Mutations in a minibinder against SecB

The target is the protein-export chaperone SecB from Lactobacillus.

Target sequence: MDTDKNKSVFQFTNPELIRSVFIANENYHAEKGKEFKMNVEPNAEEPEDINDKERCARVTLSVNNFDLTSKSIDDVLDGKPYMVFITMGATFKWNKNDIKSKDEKNFLKVNAASLLLGYIRPLLAELTGMSKFNTQCIPFIDFSNMPKSNMDN

Starting binder sequence: GREEEIAQLRRMIVYHKAEAADFERQIKENEGKDPSKDTWLRKQLLAVNIIIEVAQRRLKAAL

Predicted complex (target, then binder):
């Protein structure tokens, strides 16, 4: 986050784990060189005034390998070494002078989401590292250039 | 022990069924409005339903 020399542009509550699902696929046979895609999906609530100077919004981030067509455990696991669904969230607060209304959407969907991803990465690595399959690390994601998906209204 | 596990599983099922119902309510409230929020809500609902299914399978095995 680009900030004033001596100040943080925003504050946030300690990120909380909202949802964690991890189930290893006992029947999976690893295929060499196969990569597994992770969906990274932010959700930002509408900002609200706290007082004359400050605004806040709740931001949640979900990292998962789920497909909406899935209906059961077996469907989600089919063809995968595991299923994973991690959601973390925090409330972000900023001064109206530091982040202007026109920039709030980008801030929440890019900067705040990026911060939450930093908390999810070590959890995912730890969960996958404890399974009988290789540790899965989330690559760097540039939220500012993501294709339109679950990022925008 | 086993009895404590059964009690915890029953509480988890009750809690997550209520959570699922709330997501279903939010999906209805968002109908025709924000497509990206609709997808986000439906994925949360799917995850909650998986948690319920896991808890139900474990409860059956413990009984």
């Amino acid at each position: 986050m680009d900030t004033d020399k001596n100040k943080s542009v925003f504050q946030f509550t300690n990120p909380e784990l909202i949802r964690s699902v991890f189930i290893a696929n006992e029947n999976y046979h690893a295929e060499k060189g196969k990569e597994f895609k992770m969906n990274v999906e932010p959700n930002a609530e509408e900002p609200e005034d706290i007082n004359d100077k400050e605004r806040c919004a709740r931001v949640t981030l979900s990292v998962n390998n789920f497909d909406l067509t899935s209906k059961s455990i077996d469907d989600v696991l089919d063809g995968k070494p595991y299923m994973v669904f991690i959601t973390m969230g925090a409330t972000f607060k900023w001064n109206k002078n530091d982040i202007k209304s026109k920039d709030e959407k980008n801030f929440l969907k890019v900067n705040a989401a990026s911060l939450l991803l930093g908390y999810i990465r070590p959890l995912l690595a730890e969960l996958t590292g404890m399974s009988k399959f290789n540790t899965q690390c989330i690559p760097f994601i540039d939220f500012s250039n993501m294709p339109k998906s679950n990022m925008d209204n | 022990g086993r009895e404590e596990e059964i009690a915890q599983l029953r509480r988890m099922i009750v809690y997550h069924k209520a959570e699922a119902a709330d997501f279903e309510r939010q999906i209805k409230e968002n109908e025709g409005k924000d497509p990206s929020k609709d997808t986000w809500l439906r994925k949360q609902l799917l995850a909650v339903n998986i948690i319920i299914e896991v808890a139900q399978r474990r409860l059956k095995a413990a009984l």

All structures and effects on binding described here come from computational prediction, not from experiments at the bench.

1. What happens when W40->F puts a smaller aromatic ring on the binder's second helix? Prediction: the mutation is expected to be beneficial. The tryptophan rests against target N43, whereas the phenylalanine also reaches T60, S62 and T87 on the target's strands. Nearby, binder S36 gains a hydrogen bond to target K109, and binder K37 meets target N43 and forms a salt bridge with E45. Some contacts lapse, including binder I51 with target R19 and binder R57 with target I73. The compact, nonpolar ring probably fits this surface better than the larger indole. This variant becomes the parent sequence.

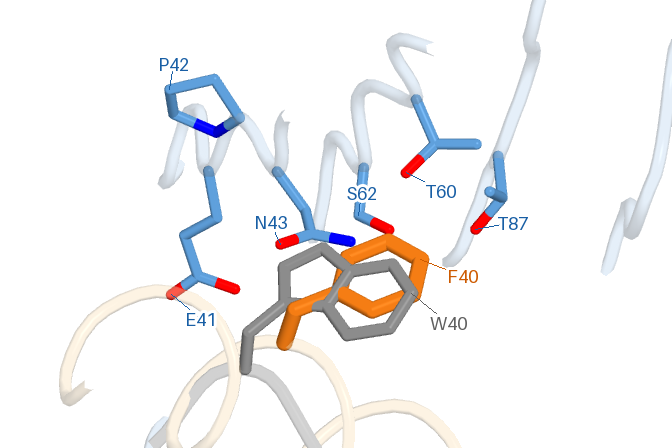
W40->F is shown with the old side chain in gray, the new one in orange and target residues, including N43, T60, S62 and T87, in blue. In every panel, a dashed line is a polar contact in that particular model; the text follows the consensus of the predictions, so the two can differ.

2. How does the binder fare with F23->Y/E53->V, which adds a hydroxyl on the first helix and removes a charge from the second? Prediction: the pair is computed to be deleterious. Binder F23 only grazes target R19, and the tyrosine makes a hydrogen bond to it. Binder E53, however, lies against target S72 and I73 and hydrogen-bonds to the I73 backbone, while valine hardly reaches I73. Losing that hold may outweigh the new bond, although this variant cannot separate the mutations.

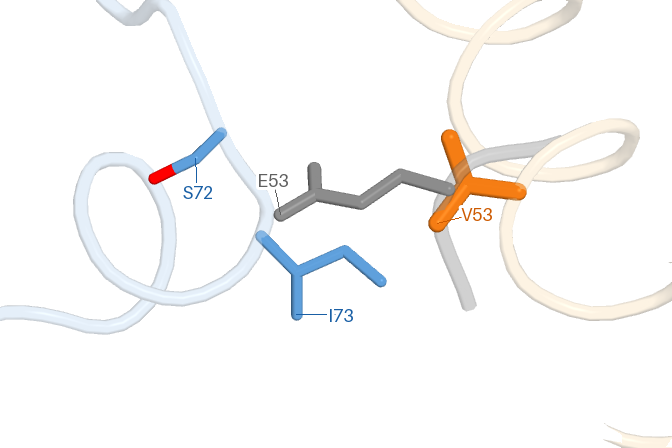
E53->V is shown beside target S72 and I73.

3. What about G32->A/E53->D, which alters the binder's loop and shortens the acid at position 53? Prediction: this variant is modelled as neutral, and the parent sequence stays. Neither glycine nor alanine at position 32 has a lasting contact with the target. Aspartate gives up the glutamate's packing against target S72 and I73 but keeps the hydrogen bond to the I73 backbone. This suggests that accepting the bond matters more than the length of the side chain.

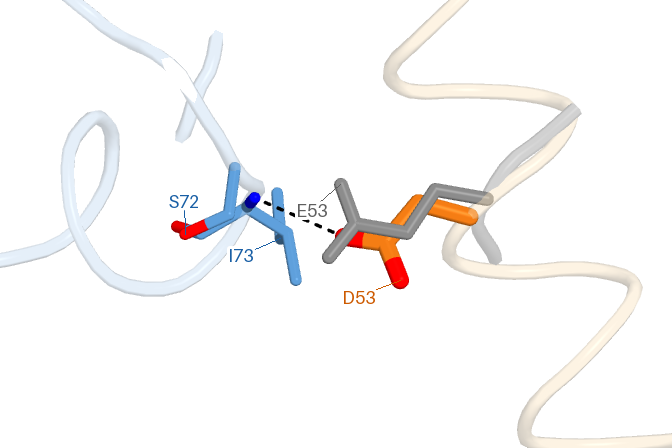
E53->D is shown with target S72 and I73.

4. Suppose a small polar residue replaces the ring and valine replaces the acid: what does F40->S/E53->V do? Prediction: the combination is expected to be strongly deleterious. In the parent sequence, binder F40 covers target N43, T60, S62 and T87, and binder E53 bonds to the backbone of target I73. The variant cannot be placed reliably on the target, so its contacts are unknown. Weakening two separate footholds at once is a plausible cause, but neither mutation is isolated here.

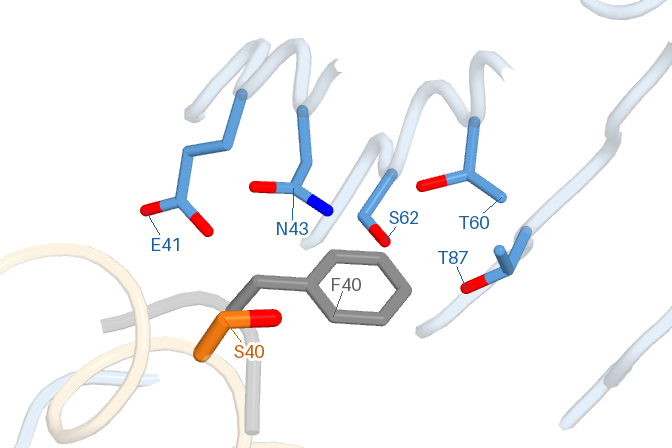
F40->S is shown with target E41, N43, T60, S62 and T87.

5. What follows if tryptophan returns with a hydrophobic neighbor, in K37->L/F40->W? Prediction: the modelled effect is deleterious. Leucine cannot make the salt bridge that binder K37 forms with target E45, and it only brushes target N43. The tryptophan sits against target E41 and N43, without the phenylalanine's contacts to T60, S62 and T87. This agrees with the ring preference seen in the first variant, while the leucine's share remains uncertain.

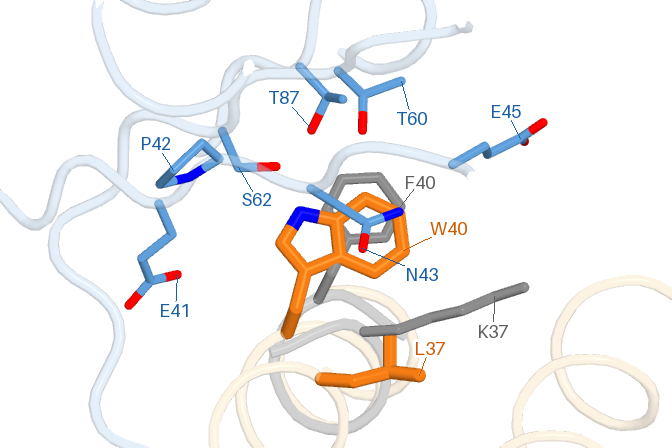
K37->L/F40->W is shown with target residues including E41, N43, E45 and T60.

6. Binder E53 lies near another acid, target D74, so what does the charge reversal E53->K bring? Prediction: it is computed to be deleterious. The lysine makes no persistent contact with the target, so the packing against target S72 and I73 and the bond to the I73 backbone disappear. A carboxylate can accept a hydrogen bond from a backbone amide, which a charged lysine side chain cannot. That interaction appears to be worth more than relief from the neighboring like charge.

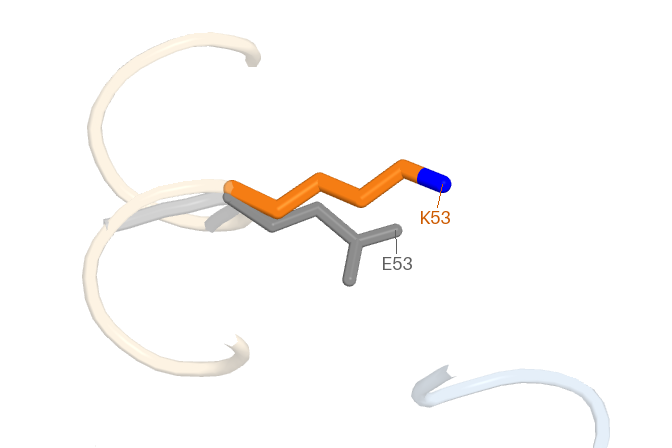
E53->K is shown with the old binder overlaid on the new pose and no target residue near enough to draw.

7. What is the effect of F40->Y/L46->K, which makes two sites on the second helix more polar? Prediction: together they are expected to be deleterious. The tyrosine lies against target E41, P42 and N43, leaving T60, S62 and T87. Binder L46 rests on target F66 and S70, whereas the lysine contacts target L68 and hydrogen-bonds to its backbone. The binder as a whole shifts, and its S36 loses the bond to target K109. The new polar groups may favor different partners and a poorer placement, but the cost cannot be assigned to either alone.

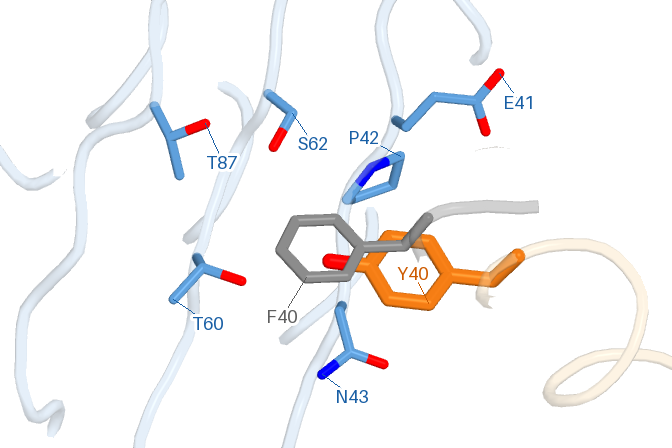
F40->Y is shown with target E41, P42, N43, T60, S62 and T87.

8. How does Q44->L, a swap of an amide for a hydrocarbon of similar size, turn out? Prediction: this mutation is modelled as strongly deleterious. Binder Q44 hydrogen-bonds to target R19, S62 and T87 while leaning on F85. Leucine still touches target R19 and F85, but its side chain can make none of those bonds, and binder S36 and K37 lose contacts as well. The site seems to need a partner for its polar groups, which hydrophobic bulk does not supply.

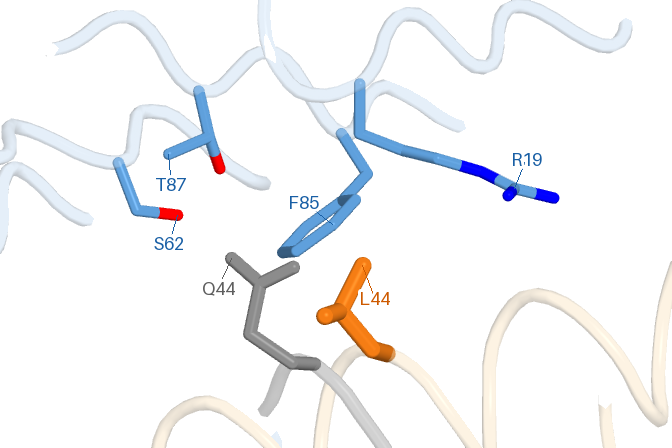
Q44->L is shown among target R19, S62, F85 and T87.

9. What comes of shortening an acid on the first helix with E19->D? Prediction: the change is expected to be neutral, and it is not carried forward. Binder E19 forms a salt bridge with target R19, and aspartate preserves it. The long, flexible arginine can probably accommodate either reach.

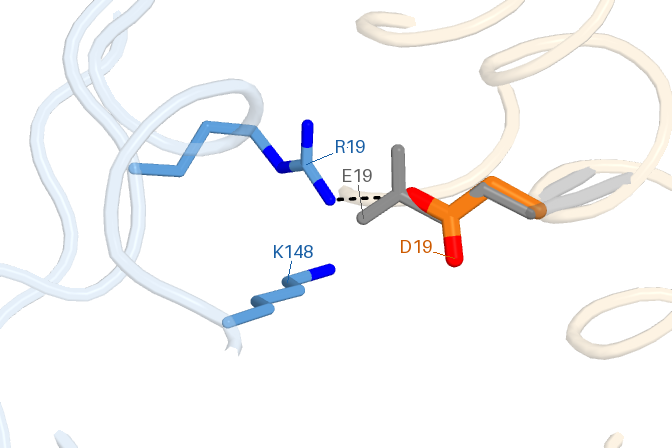
E19->D is shown with target R19 and K148, with the old binder overlaid on the new pose.

10. And what if a polar side chain grows longer, as in S36->Q? Prediction: the computed effect is neutral, so the parent sequence is unchanged. Binder S36 hydrogen-bonds to target K109, while the glutamine rests against target P42 instead. Either the new contact offsets the old one or neither contributes much.

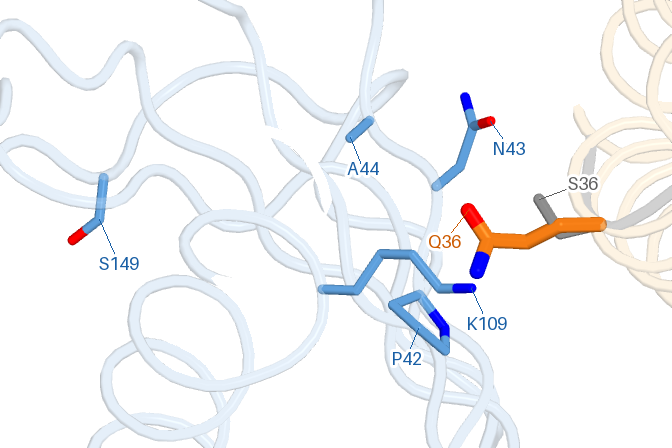
S36->Q is shown with target residues including P42, N43 and K109.

11. What does F40->T, which installs a small branched side chain, do on its own? Prediction: it is modelled as deleterious. Threonine keeps the contact with target N43 but does not extend to T60, S62 or T87. Binder Q44 also loses its hydrogen bond to target T87, and binder K37 its salt bridge with target E45. With no second mutation involved, the result suggests that position 40 needs enough nonpolar surface to lie across the strands.

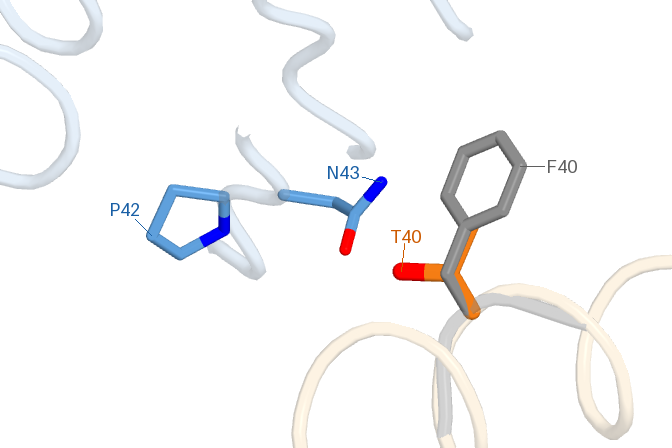
F40->T is shown with target P42 and N43, with the old binder superimposed on the new pose.

12. Binder R42 touches a leucine on the target, so how does R42->I perform? Prediction: the substitution is expected to be deleterious. Both arginine and isoleucine lie against target L68, so the local contact does not explain the result. Elsewhere there are gains, such as binder I50 with target F66, and losses, such as binder F40 with target T87, with no clear cause among them.

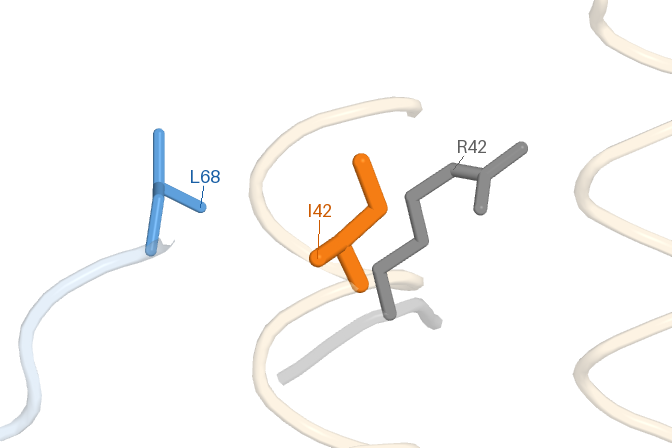
R42->I is shown next to target L68.

13. What happens when I50->W enlarges a hydrophobic residue on the second helix? Prediction: the larger residue is computed to be deleterious. Binder I50 nestles among target S72, I73, V76 and M83. Tryptophan adds target F66 and S70 but no longer meets M83, and binder K37 and R42 lose contacts farther along the helix. The indole may spread over the target loop instead of fitting where isoleucine does, so a wider footprint need not mean a better fit.

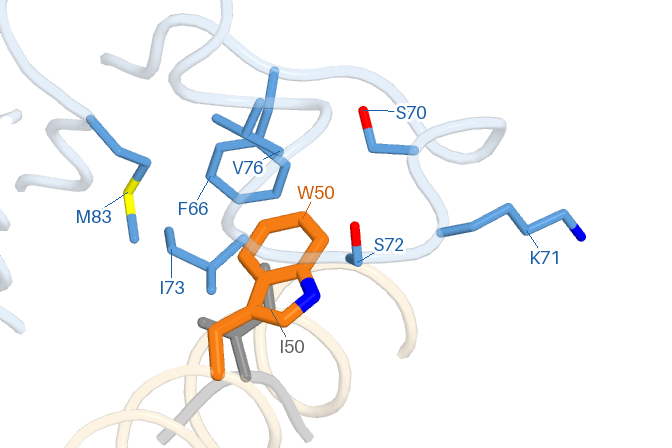
I50->W is shown with target residues including F66, S70, I73, V76 and M83.

14. What results from S36->K/K43->Y, which adds one lysine and replaces another with an aromatic ring? Prediction: the pair is expected to be beneficial. Binder K43 forms a salt bridge with target E41 and hydrogen bonds to N64 and the F66 backbone. Tyrosine trades these for a hydrogen bond to target N39 and lies among N39, E41, N64, F66, L68 and F85. At binder position 36, lysine loses the serine's bond to target K109 and brings a like charge near it. Binder I51 and R57 regain their contacts with target R19 and I73, while binder K37 leaves target N43 and E45, and binder F40 leaves target T87. A ring with a polar tip suits the mixed pocket around position 43, making tyrosine the likelier contributor, though neither mutation is tested alone. Both pass into the new parent sequence.

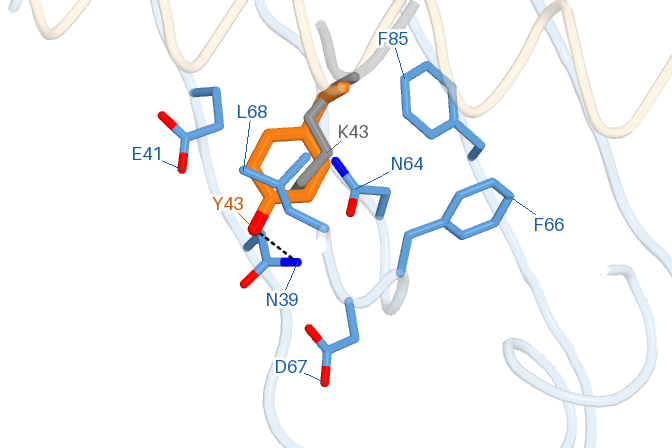
K43->Y is shown with target N39, E41, N64, F66, D67, L68 and F85.

15. How does trimming both of these aromatic residues, with F40->A/Y43->F, compare with the new parent sequence? Prediction: the variant is modelled as deleterious. Binder F40 now rests on target E41, N43 and T60, whereas alanine only skims E41, P42 and N43. Phenylalanine at binder position 43 keeps the tyrosine's packing partners but lacks the hydroxyl that bonds to target N39. The lost ring, the lost hydrogen bond or both could be responsible.

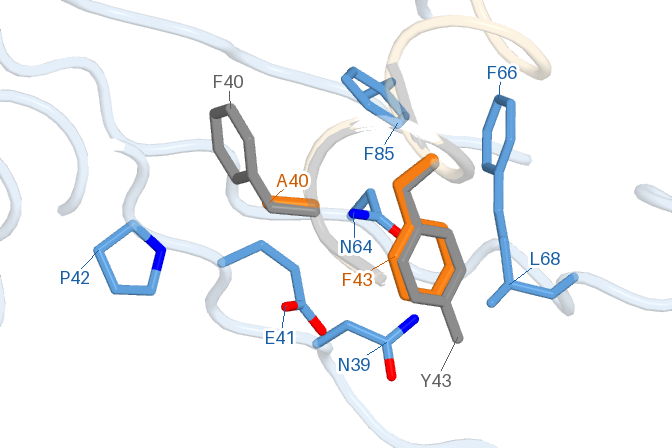
F40->A/Y43->F is shown with target residues including N39, E41, F66 and F85, with the old binder overlaid on the new pose.

16. What does exchanging one basic residue for another on the first helix, K28->R, do? Prediction: it is expected to be neutral, and the parent sequence is retained. Neither side chain maintains contact with the target and the charge is the same, which probably explains the lack of effect.

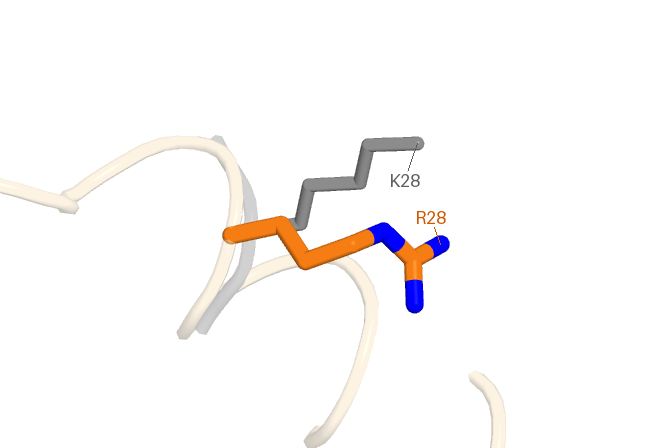
K28->R is shown with no target residue close enough to draw.

The best design overall is variant 14, which carries S36->K/W40->F/K43->Y relative to the start. Together these mutations are predicted to be strongly beneficial, and the interface is modelled with confidence.

Final binder sequence: GREEEIAQLRRMIVYHKAEAADFERQIKENEGKDPKKDTFLRYQLLAVNIIIEVAQRRLKAAL

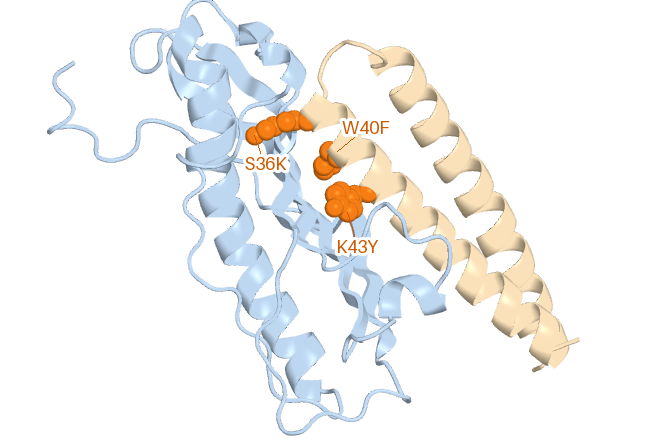
The final complex is shown with the target in pale blue, the binder in pale orange and the side chains changed by S36->K/W40->F/K43->Y as orange spheres.

What, then, does SecB want from a binder? The predictions favor an interface carried mainly by the binder's second helix. Position 40 does best with phenylalanine against the target strands around N43 and T60. Position 43 appears suited to tyrosine, seen only alongside binder K36, which bonds to target N39 and lies against F66, L68 and F85. Position 44 favors glutamine, bonded to target R19 and T87. Farther along, the predictions prefer a compact isoleucine at binder position 50, against target I73, V76 and M83, and an acid at position 53 that can bond to the target's I73 backbone. Arginine is preferred over isoleucine at binder position 42, for unclear reasons, and either acid at binder position 19 pairs with target R19.

The changes tried at binder positions 28, 32 and 36 appear to be tolerated. The predictions argue against tryptophan or a small residue at position 40, tryptophan at position 50 and a charge reversal at position 53. Among single mutations, they argue most strongly against replacing the hydrogen-bonding amide at position 44 with a hydrophobic side chain.